The target is a DUF3081 domain-containing protein, possibly a single domain of it: MKNELDAKLLLKVFDLIYQKGEDFEDGKLYQGITAFSDIDGYTIYLKGNGVLLRFGFHNTYHLDYEHSKLKDVFMSKLESLVKEVD

The starting binder is a nanobody (VHH): EVQLVESGGGLVQPGGSLRLSCAASGFTFDYYYMSWVRQAPGKGLEWIGRISIIGVTKYNPSLESLVTISRDNSKNTLYLQMNSLRAEDTATYYCARGRGYGGRGDGLDVAYWGQGTTVTVSS

Here is the predicted structure of the unmutated complex.
């Protein structure tokens, strides 16, 4: 299911990584998740161990991954980070 | 349509305090960093500070001791508390938002402004 996380909580996780993370490339890295955005700031990304989450204006996110086990681990990590902001 | 409406400006004596408000509509307020900027008469825009989605603030170092930014997401409202006001703080104050979710509002990297509220510091 493409919308397993609330858009509000996903944006809070992105912000958490930006506030607590270390500089990494053009974004931030916190607890194994990299957060970055495109140059215009319209699309945000979360990346971890072979999984890329892309989130834009339509309040939907898209996950790119090769195997469903990678997605499951990634989503469990995001859920753990969500607890830090709520 | 993105709308930002500032209020709470007026005449205040030197050393006084004032709280400005910014009512937001036309977008999901909770999803964005929000900023305050100001413009003194005949001057350029000056960044005051911003507040992140989770409430983390960052300020212009020259103003940090005088201002506090807060937000109330349940009311779609951004606040600027100003203390120990001086004549040089006379300006029009704007709240502002970035272009999209990745906009962080650091400095003047913002895309939407309100009409502003005017603060005059004079005895």
């Amino acid at each position: 299911m493409k919308n397993e996380l609330d858009a509000k909580l996903l944006l809070k996780v992105f912000d958490l990584i930006y506030q607590k993370g270390e500089d990494f490339e053009d974004g931030k890295l916190y607890q194994g998740i990299t957060a970055f955005s495109d140059i215009d700031g319209y699309t945000i990304y979360l990346k971890g161990n072979g999984v890329l989450l892309r989130f834009g204006f339509h309040n939907t996110y898209h996950l790119d991954y090769e195997h469903s086990k990678l997605k499951d681990v990634f989503m469990s990590k995001l859920e753990s980070l969500v607890k830090e902001v709520d | 349509e993105v709308q930002l409406v500032e209020s709470g400006g007026g005449l205040v004596q030197p050393g006084g305090s004032l709280r400005l408000s910014c009512a937001a509509s036309g977008f999901t307020f909770d999803y964005y960093y929000m900023s305050w900027v100001r413009q003194a008469p005949g001057k350029g825009l000056e960044w005051i500070g911003r507040i992140s989605i989770i409430g983390v603030t960052k300020y212009n170092p020259s103003l940090e001791s005088l201002v506090t930014i807060s937000r109330d997401n349940s009311k779609n409202t951004l606040y600027l508390q100003m203390n120990s006001l001086r004549a040089e703080d006379t300006a029009t104050y704007y709240c502002a938002r970035g272009r999209g979710y990745g906009g962080r509002g650091d400095g003047l990297d913002v895309a939407y402004w309100g009409q502003g509220t005017t603060v005059t510091v004079s005895s």

The site combines a helical face of the target, running from A7 to Q19, with strand and loop residues around G41 and F55. The nanobody starts with CDR1 and CDR2 against the helix and CDR3 reaching the loops. Numbering is sequential along each chain, not an antibody scheme, and all changes are in the binder. Every structure and effect described here is computed, not measured.

The first variant makes D30E, I53R and G55D in the starting design. D30 in CDR1 forms a salt bridge with target K8. In CDR2, I53 meets target D15 through packing and a backbone hydrogen bond, while G55 has no steady contact. The modelled interface improves greatly, and this becomes the incumbent, the best design so far and the base for further changes.

R53 keeps the isoleucine's contacts, adds a salt bridge to target D15 and lies against L11, while E30 only packs against target K8. Binder G103 gains a backbone hydrogen bond with target G41, Y33, S52 and I54 each give up a hydrogen bond, and D55 finds no partner. Arginine plausibly suits an acid beside a hydrophobic patch, though its effect is not isolated.

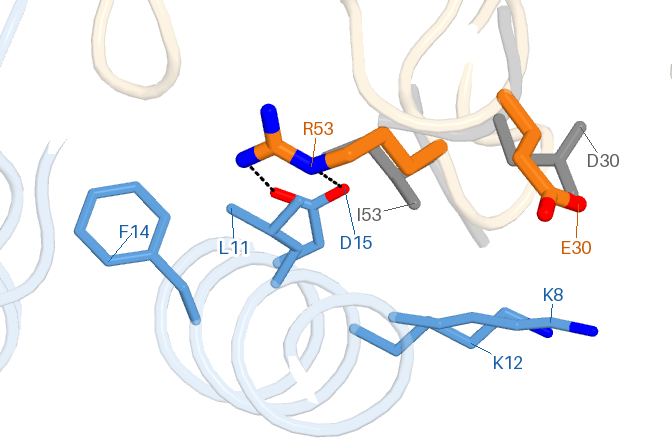
I53R and D30E near target K8, L11 and D15, with old side chains gray, new ones orange and target residues blue. Dashes in these pictures mark polar contacts in a single prediction; the text counts only contacts that most of the models share.

Next come Y31Q, R53V and R99D. Y31 in CDR1 covers target A7, K8 and L11, R53 pairs with target D15, and R99 in CDR3 hydrogen-bonds to the target backbone at D40. The variant scores far below the incumbent and has no reliable pose. Losing the ring, losing the salt bridge and placing an acid near target D40 could each contribute.

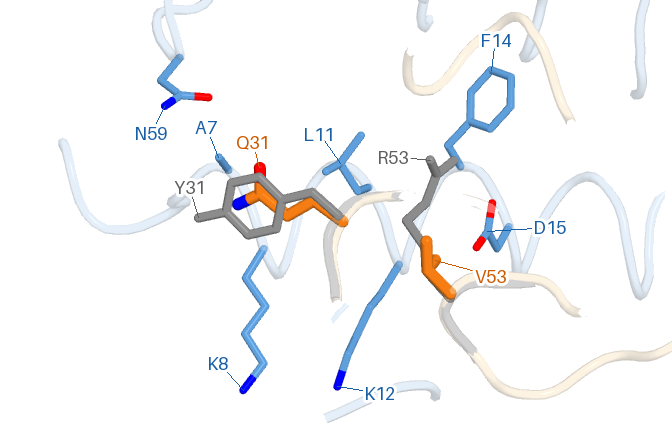
Y31Q and R53V overlaid on the earlier pose, near target A7, K8, L11 and D15.

Y31G, I54F and Y101R span all three CDRs. Y31 and I54 rest on the target helix, the latter at K12 and D15. Y101 lies against target L11, F55 and G56 and hydrogen-bonds to G41 and N59. The combination is computed to be strongly unfavorable. The binder's placement becomes uncertain, perhaps because both rings flanking target L11 are gone.

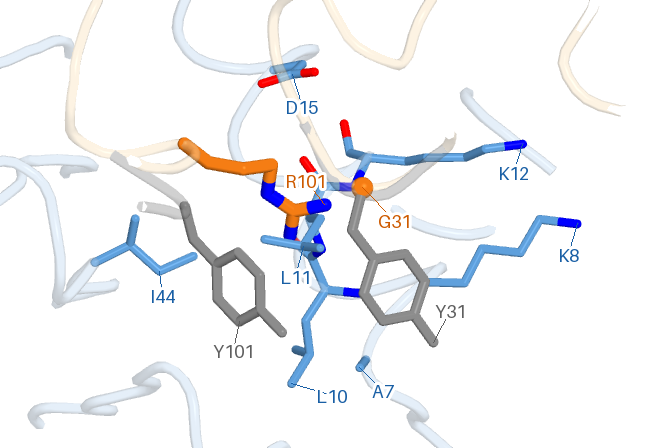
Y101R and Y31G overlaid on the earlier pose, near target A7, K8, L11 and I44.

Y31F, R53S and G103P alter the ring on the helix, the partner of target D15 and a glycine whose backbone bonds with target G41. The modelled interface deteriorates sharply, leaving no dependable contacts to inspect. Serine cannot form the salt bridge, and proline may distort CDR3, since it restricts the backbone and lacks an amide hydrogen.

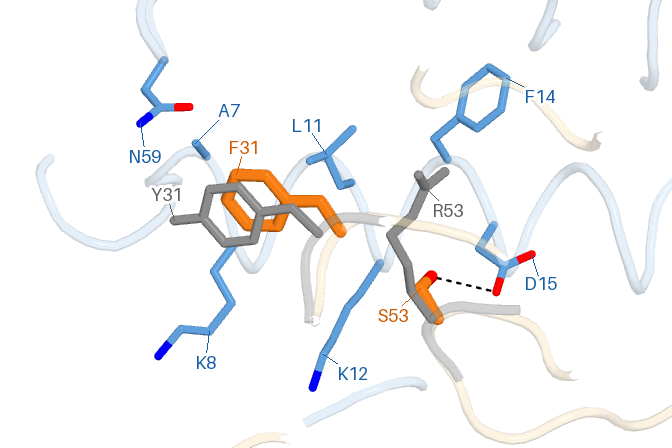
Y31F and R53S beside target A7, K8, L11 and D15.

Another variant combines R53V, V56T and G100F. R53 contacts target L11 and D15, V56 in CDR2 leans on target Q19, and G100 grazes target G41 and Y42. It scores far below the incumbent, with no settled pose. Besides the missing charge at position 53, a bulky ring may crowd the target loop.

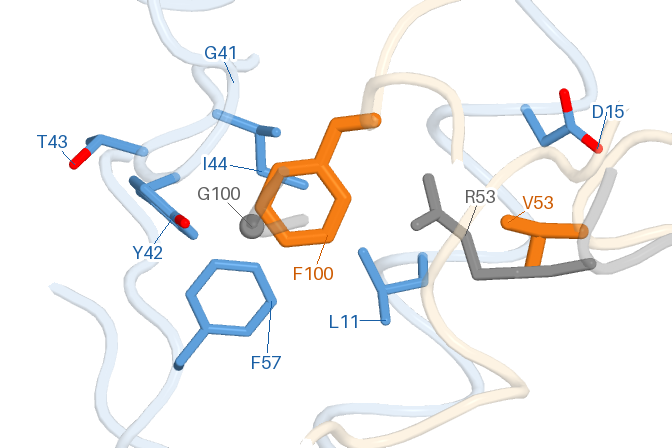
R53V and G100F with target L11, D15, G41 and Y42.

Y31F and Y33L are confined to CDR1, where Y31 covers target A7, K8 and L11 and Y33 both touches and hydrogen-bonds to target D15. The pair is computed to be highly unfavorable, and the binder cannot be placed confidently. Leucine's inability to make that hydrogen bond is a plausible cause, although the Y31 hydroxyl may also matter.

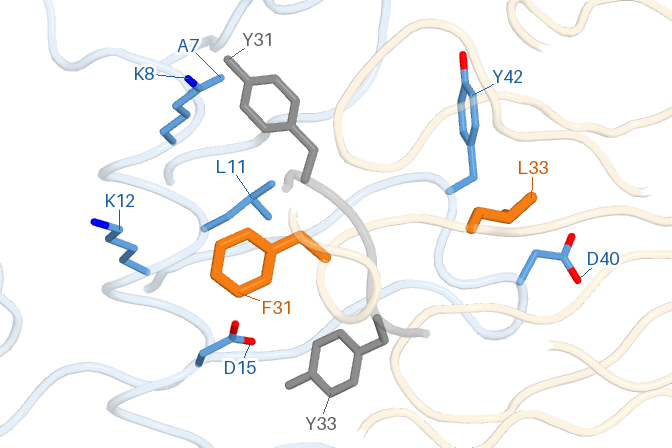
Y31F and Y33L near target A7, K8, L11 and D15.

Y33N, Y101I and R104Q replace side chains that meet target D15, the L11 and F55 patch, and Y18, respectively. The modelled interface deteriorates severely and no trustworthy arrangement emerges. Each replacement is shorter and may fail to reach the old partner.

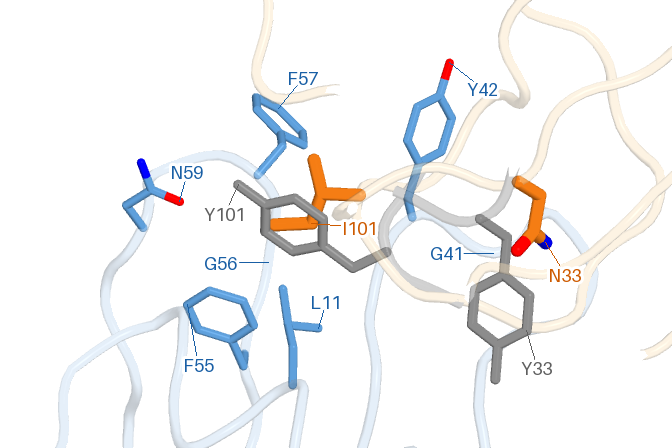
Y101I and Y33N with target L11, F55, G56 and N59.

Y31D and R53V exchange the ring over target A7, K8 and L11 and the arginine at target D15. This variant scores far below the incumbent. Its pose is unresolved, but a small acid is probably a poor cover for the nonpolar part of the helix, and valine offers no charge.

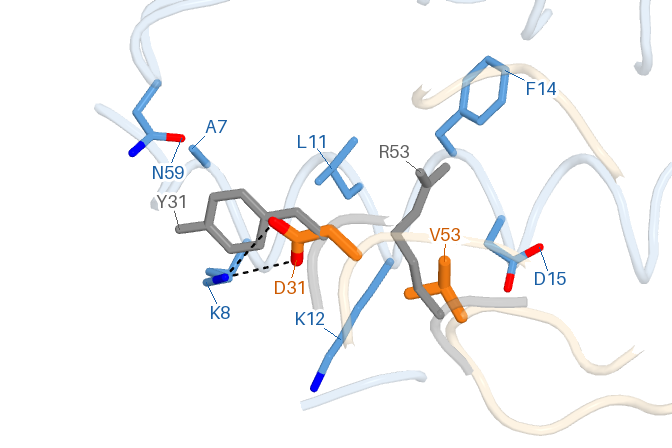
R53V and Y31D beside target A7, K8, L11 and D15.

E30D and R53I restore two starting residues while keeping D55. E30 rests on target K8, and R53 engages target L11 and D15. The reversal is computed to be unfavorable. The salt bridge to target K8 and the original hydrogen bonds of binder Y33, S52 and I54 return, while the salt bridge to target D15 and the G103 bond to target G41 disappear. E30 and R53 together therefore help, most likely through the arginine's added contacts.

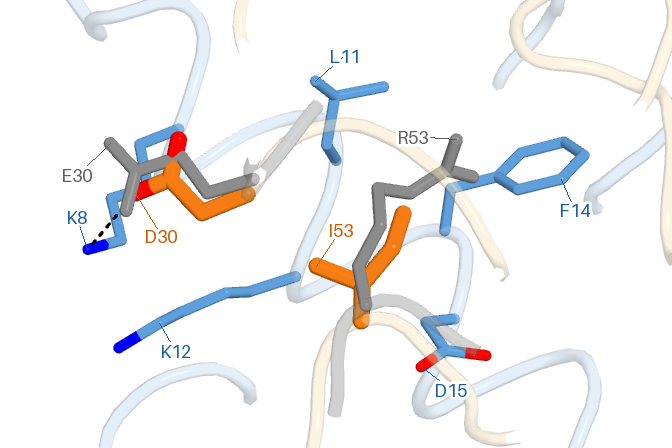
R53I and E30D near target K8, L11 and D15.

V56S and V110F change a valine lying against target Q19 and a CDR3 valine with no steady target contact. The variant scores far above the incumbent and replaces it, so both changes carry forward.

S56 only brushes target Q19, and F110 still has no steady contact. Elsewhere, I54 now reaches target Q19, R99 settles against target Y42, and G100 gains a backbone bond to target G41 as that of Y101 moves to target Y42. The gain may be indirect, through repositioned loops. The changed residues' own contacts do not explain it, and neither can be credited alone.

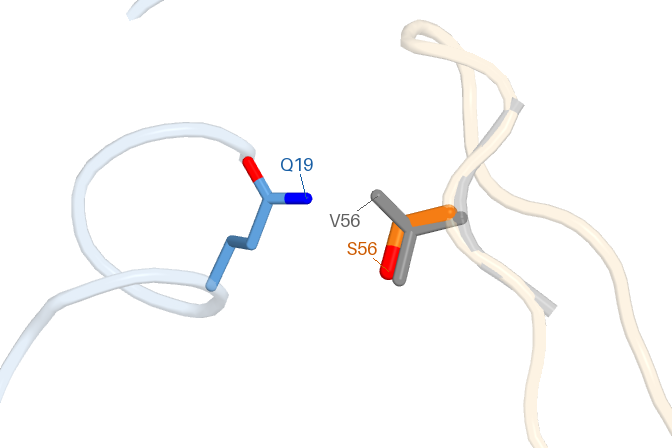
V56S beside target Q19.

S52N, R53Y and I54N rewrite a stretch of CDR2. S52 lightly touches target D15, R53 pairs with it, and I54 spans target K12, D15 and Q19. The modelled interface deteriorates greatly, with no credible pose. The loop presumably loses both its charge match and its nonpolar fit to the helix.

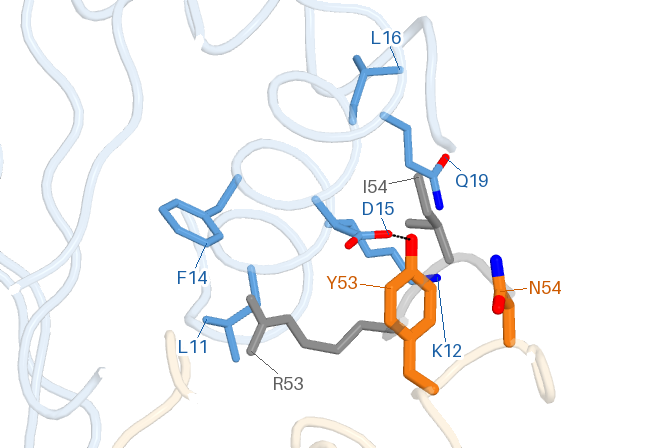
R53Y and I54N with target L11, K12, D15 and Q19.

S56V, R99S and G102R follow. S56 skims target Q19, R99 contacts target D40 and Y42, and the G102 backbone bonds with target S37 and G41. The set is computed to be very unfavorable, and the docking is uncertain. Arginine may not fit where glycine approaches so closely, and serine probably falls short of the contacts R99 makes.

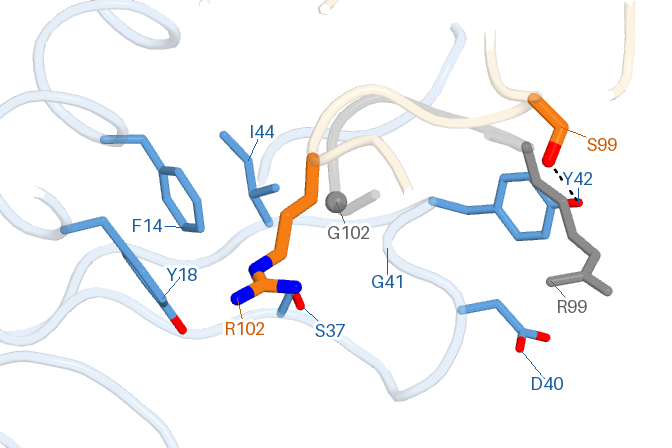
G102R and R99S near target S37, D40, G41 and Y42.

S56Y, Y101R and R104A affect the light touch on target Q19, the ring on target L11, F55 and G56, and the arginine that meets target Y18 and S37. The variant scores far below the incumbent.

Y56 packs against target D15 and Q19, and R101 touches target L11 and F55 while hydrogen-bonding to G41, G56 and N59. A104 still meets target Y18 but has no bond to S37. Nearby contacts shift both ways: E30 gains a salt bridge to target K8, while R99 loses its bond to target D40. New contacts alone do not ensure improvement, and a charge may suit the nonpolar patch less well than a ring.

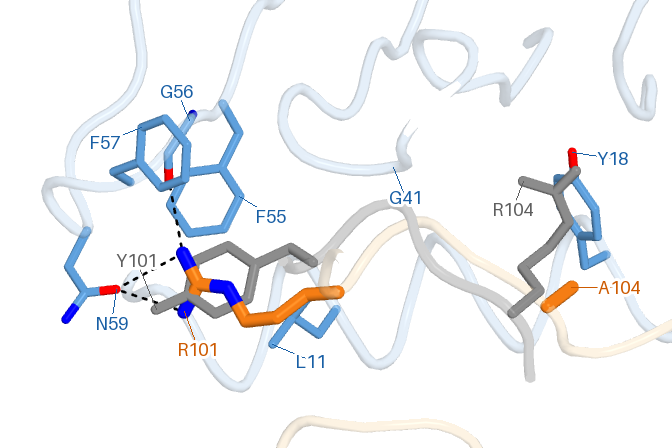
Y101R and R104A with target L11, Y18, F55 and N59.

E30K and S52I alter residues in marginal contact with target K8 and D15, respectively. The modelled interface deteriorates steeply and lacks a reliable pose. Such faint contacts explain little, but lysine may repel target K8, and isoleucine may crowd the polar groups around target D15.

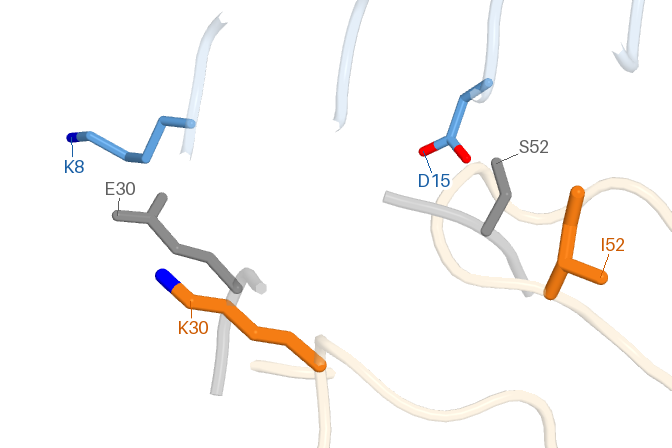
E30K and S52I beside target K8 and D15.

S52K and G100L replace the serine at the edge of target D15 and a glycine bonded to the backbone of target G41. The pair is computed to be strongly unfavorable, with no well-defined placement. Both positions may lack room for a large side chain, even one whose charge complements the target.

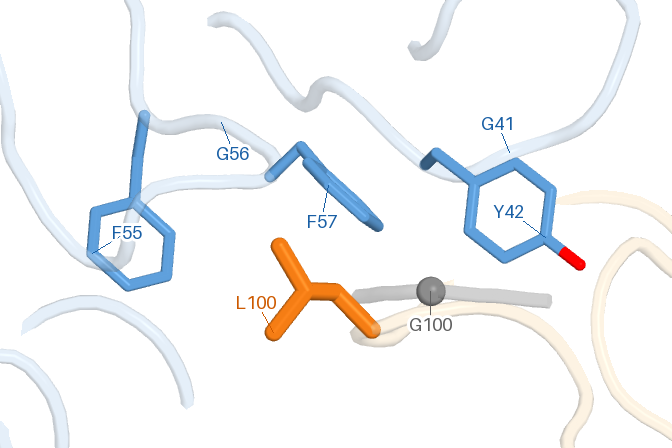
G100L near target G41, Y42 and F55.

Y31W and S56N change the ring on target A7, K8 and L11 and the serine grazing target Q19. The variant scores about level with the incumbent, which stays. W31 keeps the tyrosine's contacts and reaches target N59, and N56 rests against target Q19. A larger aromatic seems tolerated in this pairing, without a net benefit.

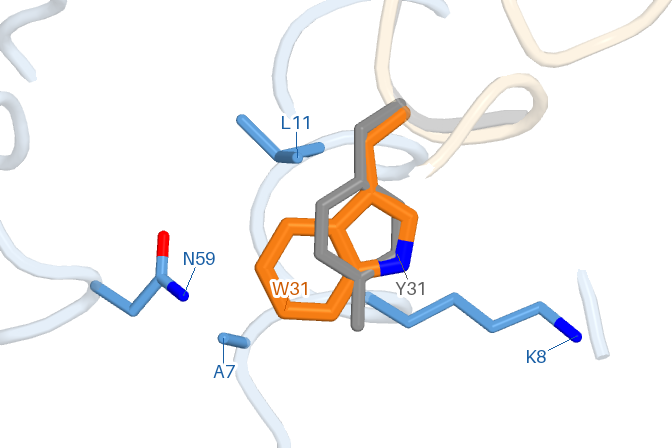
Y31W with target A7, K8, L11 and N59.

The best design overall carries D30E, I53R, G55D, V56S and V110F. It scores far above the start, and its predicted interface is moderately confident.

Its sequence is: EVQLVESGGGLVQPGGSLRLSCAASGFTFEYYYMSWVRQAPGKGLEWIGRISRIDSTKYNPSLESLVTISRDNSKNTLYLQMNSLRAEDTATYYCARGRGYGGRGDGLDFAYWGQGTTVTVSS

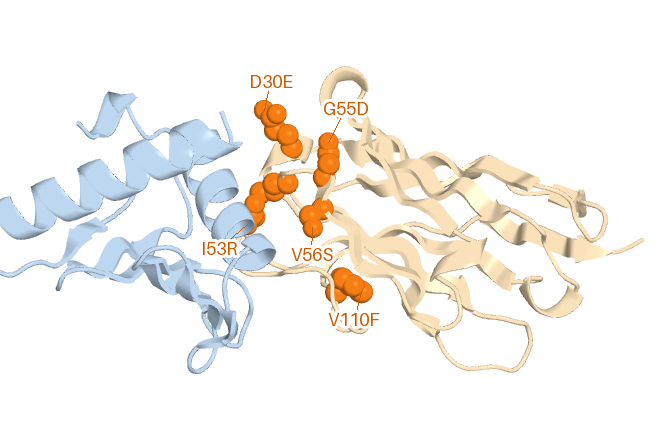
The whole final complex, with the target pale blue, the binder pale orange and side chains that differ from the start as orange spheres.

Against the target helix, the predictions favor an aromatic at binder position 31 over target A7, K8 and L11, tyrosine at 33 and arginine at 53 around target D15, and a nonpolar isoleucine at 54. In CDR3 they favor glycines at 100, 102 and 103 for backbone bonding to target G41, tyrosine at 101 on target L11 and F55, and arginines at 99 and 104 reaching target D40, Y42, Y18 and S37. Binder S56 and F110 are favored as a pair despite little direct contact.

The predictions disfavor combinations that replace those glycines, enlarge binder S52, remove R53 or strip the rings from positions 31, 33 and 101. Because every variant carries several changes, these preferences for individual positions remain inferences.